Target, a Trm112 family protein from Pseudomonadota: MDTKHLDMIVCPVTKSPLQHLDSERLAQMNTAIDAGGVHNHAEQSVSESLGEALVTHDGRVIYPIVDGIPILLEEESIDWNQIVE

Starting design, a 65-residue minibinder: SRVKRLIKKFKRSLQRRVKSGKISEKDPEEQYLKRAFDELDAEPHPTASELKPVAIRFLIFISPQ

The predicted pose of the binder on its target:
């Protein structure tokens, strides 16, 4: 995803800056997704592995990037606490 | 299709923000985005490349300043 637009948008929930989710945490998230235990804020099951994601600076709120499009919608956000137990 | 599902997610988000009063339905940017998403949703095979500029424009529009 192009970082140019990242400077102009923030997390709609916390209003904090966003950064790319690192590859280690992305892999952890995808493992949990594959196991079927991940739900977004709308309580819909997340069933597709993510190629990229954004995360708030505190590491808590995660937004998928799908086909290069950041899905910065509260209802699609994923709470990191689901991933780490 | 996956792109079609994304278009619908953005349309619903815009609609909800208008309904809650966070965005005025008389705002020219809202009117443009609504038309653009409606046109993309009407396409039989919309692409991510076609959706991306509209989606980014929407995300900037709703971004807190």
């Amino acid at each position: 995803m192009d970082t140019k637009h990242l400077d102009m948008i923030v997390c709609p929930v916390t209003k904090s800056p966003l950064q790319h989710l690192d590859s280690e945490r992305l892999a952890q998230m995808n493992t949990a997704i594959d196991a079927g235990g991940v739900h977004n804020h709308a309580e819909q099951s997340v069933s597709e592995s993510l190629g990229e994601a954004l995360v708030t600076h505190d590491g808590r709120v995660i937004y998928p990037i799908v086909d290069g499009i950041p899905i910065l919608l509260e209802e699609e956000s994923i709470d990191w606490n689901q991933i780490v137990e | 299709s996956r792109v079609k599902r994304l278009i619908k997610k953005f349309k619903r988000s815009l609609q909800r923000r208008v309904k809650s009063g966070k965005i005025s339905e008389k705002d020219p940017e809202e009117q443009y985005l609504k038309r653009a998403f409606d046109e993309l949703d009407a396409e039989p095979h919309p692409t991510a490349s076609e959706l991306k500029p509209v989606a980014i424009r929407f995300l900037i529009f709703i971004s807190p300043q």

The site centred on the target's loop from V66 to L73, a largely hydrophobic stretch with acidic residues around it. From binder helix 1, L6, F10 and S13 together covered target V66, I69, I71 and L73, while R2, R5, K9 and R16 formed salt bridges among target E48, D67, E75 and E76. From binder helix 3, A48, L51, K52, I56 and L59 lay along target D67 to P70, L72 and H5. Binder P64 reached target V10 and K15.

All structures and binding effects described here were computed, not measured, and may be in error. Each variant was made from the template, the best design at that point, and compared with it.

Replacing L with Y at position 59 had a negative predicted effect. The leucine had rested against target P70 and L72. Tyrosine added hydrogen bonds to their backbone and reached I71, but binder F10 lost target I69 and I71, and binder R2 lost target V66. The larger ring may have gained its contacts by displacing helix 1.

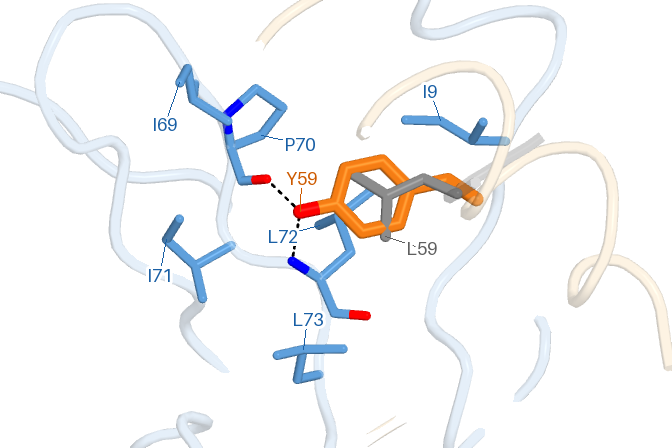
L to Y at position 59, with the old side chain gray, the new one orange, and target I9 and I69 to L73 blue. Only one of the repeated predictions is pictured each time, with dashes for its possible hydrogen bonds; the discussion ignores those that don't recur across predictions.

With L to D at position 51, the binder was predicted to bind far more weakly. The leucine had covered target I69, and the variant could not be placed reliably on the target. A carboxylate probably suited this hydrophobic spot poorly, since burying a charge is costly.

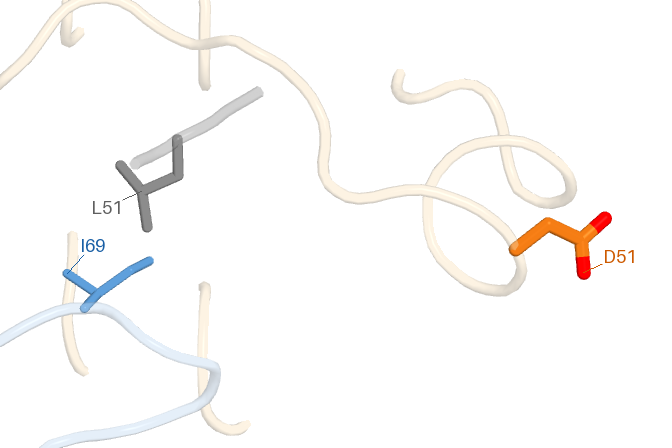
L to D at position 51, overlaid on the template's pose beside target I69.

The variant with I to M at position 60 was predicted to bind about as tightly as the template. Isoleucine had only grazed target M8 and I9. Methionine made fuller contact with M8, to no evident benefit.

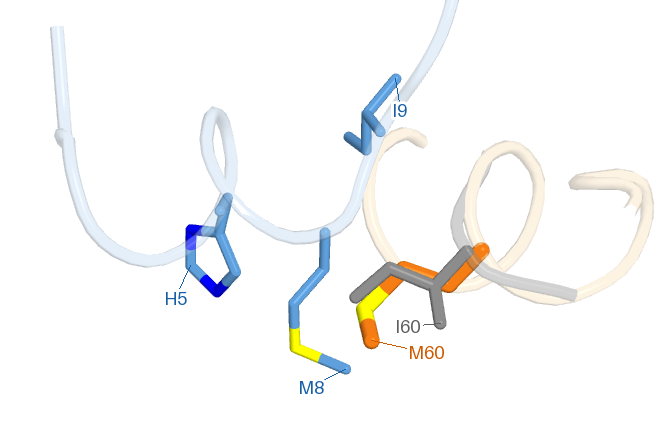
I to M at position 60, with target H5, M8 and I9.

I to Q at position 60 also left predicted binding about the same. Glutamine just brushed target M8, and binder I56 lost target H5. This helix 3 position seemed peripheral enough to accept a polar side chain.

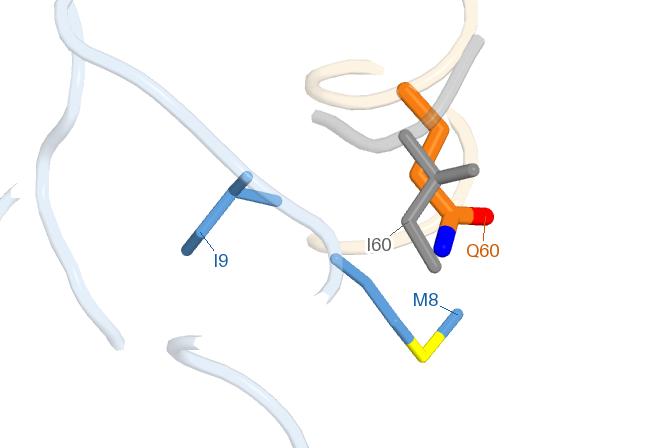
I to Q at position 60, with target M8 and I9.

For R to Q at position 16, the predicted effect was neutral. The salt bridge from helix 1 to target E75 disappeared, and glutamine found no lasting partner. That ion pair may have contributed little, as is common when water competes for the charges.

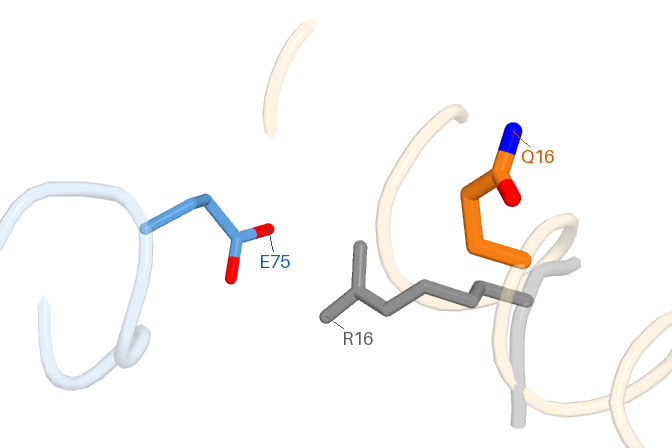
R to Q at position 16, near target E75.

L to Y at position 51 gave a variant predicted to bind more weakly. Tyrosine kept the contact with target I69 and hydrogen-bonded to target D67, which binder K52 also engaged. However, binder A48 lost target D67, and binder F10 lost target I69 and I71. The new polar contacts apparently did not repay the disturbed hydrophobic packing.

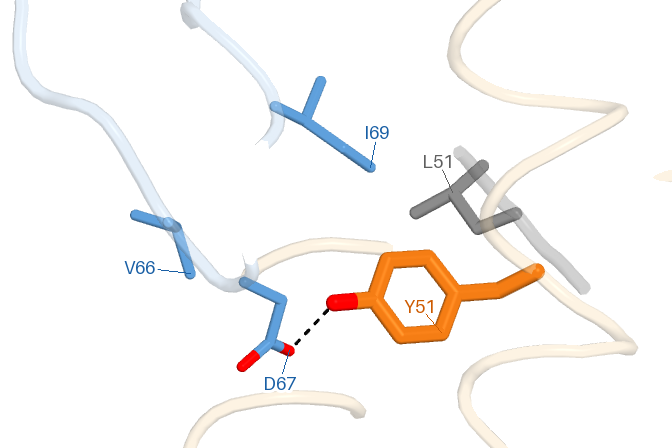
L to Y at position 51, with target V66, D67 and I69.

The predicted effect of A to R at position 48 was negative. Like alanine, arginine lay against target D67, but it formed no salt bridge, and binder K52 lost its hydrogen bond to the backbone of target G68. The long side chain may have unsettled this end of helix 3.

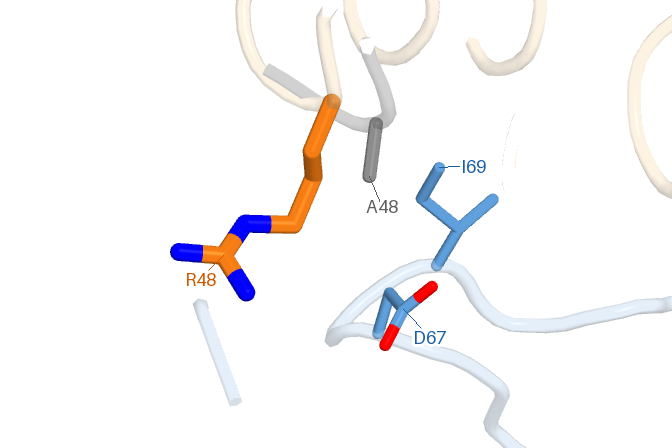
A to R at position 48, with target D67 and I69.

V to A at position 3 made little difference to predicted binding. Valine, in helix 1, had made only glancing contact with target D67, so there was presumably little to lose when alanine fell short of it.

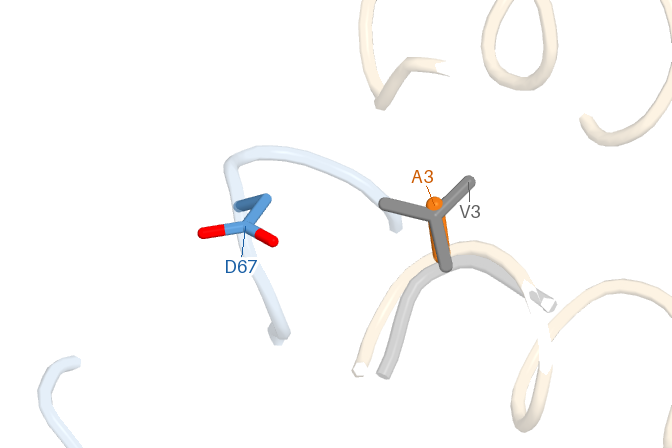
V to A at position 3, near target D67.

After K to I at position 52, the binder was predicted to bind more weakly. Lysine had lain along target G68 and I69 and hydrogen-bonded to the G68 backbone. Isoleucine retained only I69, and binder L6 lost target I71. A shorter, branched side chain with no hydrogen-bond donor probably followed this loop less well.

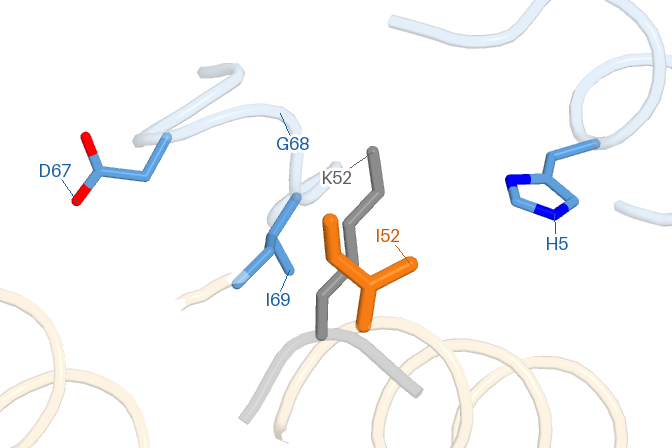
K to I at position 52, with target H5 and D67 to I69.

S to A at position 49 was neutral in the prediction. Neither side chain at this helix 3 position held a contact with the target. Binder I56 again lost target H5 without apparent cost.

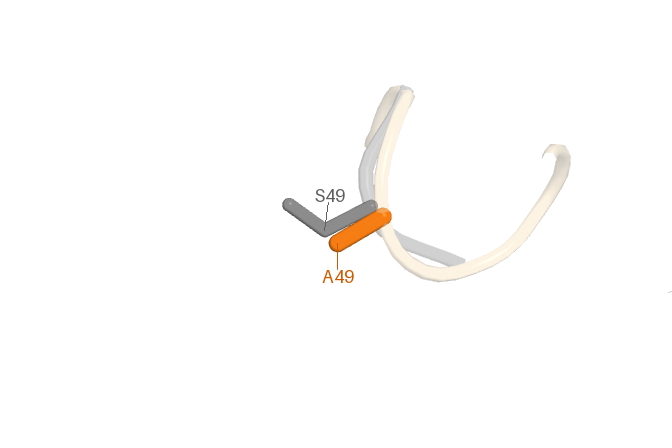
S to A at position 49, with no target residue close enough to show.

The replacement of F with V at position 58 had a negative predicted effect. Phenylalanine had only skimmed target L73; valine made no persistent contact, and binder I56 lost target P70. The ring may have helped position helix 3 despite its slight direct contact.

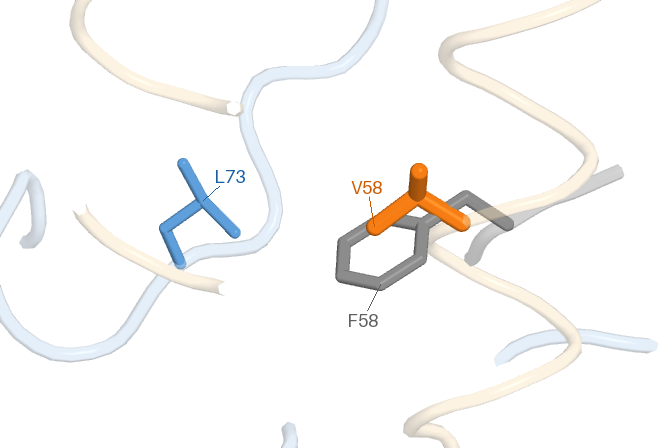
F to V at position 58, near target L73.

The variant with F to Y at position 58 was predicted to bind more tightly, and it became the template. Tyrosine touched target L73 as lightly as phenylalanine had, while binder S63 gained a hydrogen bond to the backbone of target V10. The benefit may have been indirect, since the ring's own contacts did not explain it.

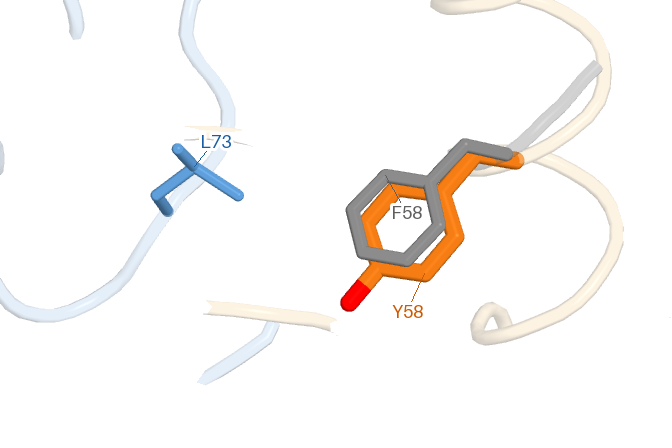
F to Y at position 58, near target L73.

On the Y58 template, L to M at position 51 left predicted binding essentially unchanged. Methionine covered target I69 as leucine had. Together with the aspartate and tyrosine variants, this suggested a preference for a nonpolar side chain of moderate size.

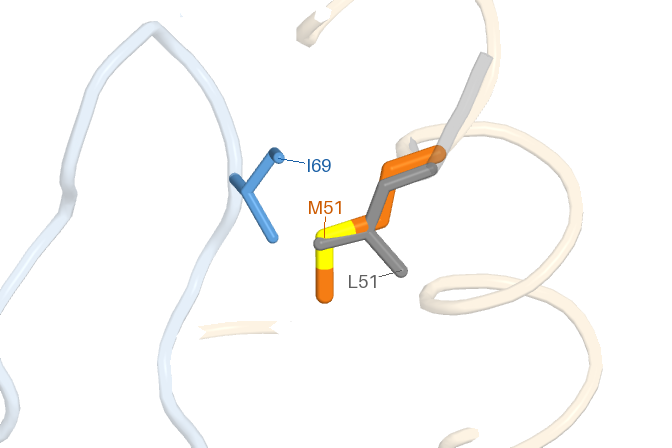
L to M at position 51, beside target I69.

For L to N at position 59, the predicted effect was positive, and N59 joined Y58 in the template. Leucine had by then contacted target I9, P70 and L72. Asparagine gave up P70, kept the others and hydrogen-bonded to the backbone of target V10. Binder A48, I56 and Y58 gained packing against target I69, I9 and L73, respectively. In exchange, binder K52 lost its hydrogen bond to target G68, and binder I56 and I60 lost target P70 and M8. Unlike tyrosine, the compact amide apparently reached the target backbone without dislodging binder F10.

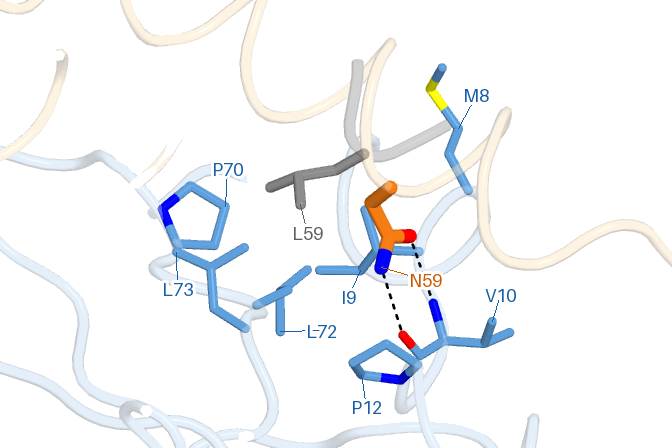
L to N at position 59, with target residues including I9, V10, P70 and L72.

K to N at position 19 had no appreciable predicted effect. Neither residue at this helix 1 position engaged the target consistently. The salt bridge between binder R5 and target E48 was lost, seemingly at little cost.

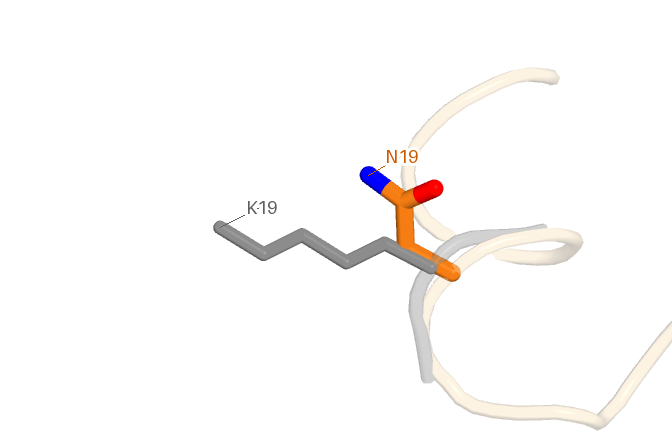
K to N at position 19, with no target residue close enough to show.

With S to I at position 13, the binder was predicted to bind far more weakly. Serine had sat against target L73. Isoleucine touched both L73 and E75, while binder R2 lost target V66 and binder R5 lost its salt bridge to target E48. That bridge had been dispensable in the preceding variant, so crowding of helix 1, or nonpolar bulk beside an acidic residue, seemed a likelier cause.

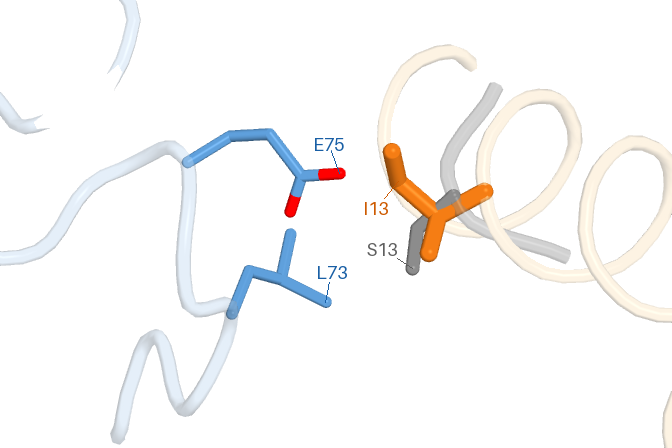
S to I at position 13, with target L73 and E75.

The best design carried F to Y at position 58 and L to N at position 59: SRVKRLIKKFKRSLQRRVKSGKISEKDPEEQYLKRAFDELDAEPHPTASELKPVAIRYNIFISPQ

It was predicted to bind far more tightly than the starting design, and its interface was modelled with confidence.

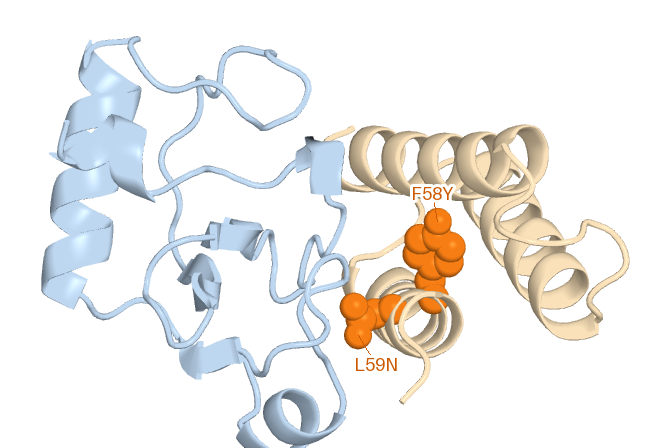
The final complex, with the target pale blue, the binder pale orange, and binder Y58 and N59 as orange spheres.

Overall, the predictions favored a binder that kept the target's hydrophobic loop covered. Binder L6 and F10 did this at target V66, I69, I71 and L73; neither was replaced, but both variants that pulled F10 off I69 and I71 were predicted to bind more weakly. On helix 3, the preferred residues were a small alanine at 48, leucine or methionine at 51, lysine over isoleucine at 52, an aromatic ring at 58, preferably tyrosine, and asparagine at 59 to reach the backbone of target V10. On helix 1, the small serine at 13 was strongly favored over isoleucine. Basic residues matched the target's acidic rim, although the salt bridges of binder R5 and R16 each appeared expendable, and binder positions 3, 19, 49 and 60 tolerated the replacements tried.

The predictions argued most strongly against a negative charge facing target I69 and branched bulk at binder position 13. They also disfavored arginine at 48 and tyrosine at 51 or 59, where a larger side chain came with lost contacts elsewhere in the interface.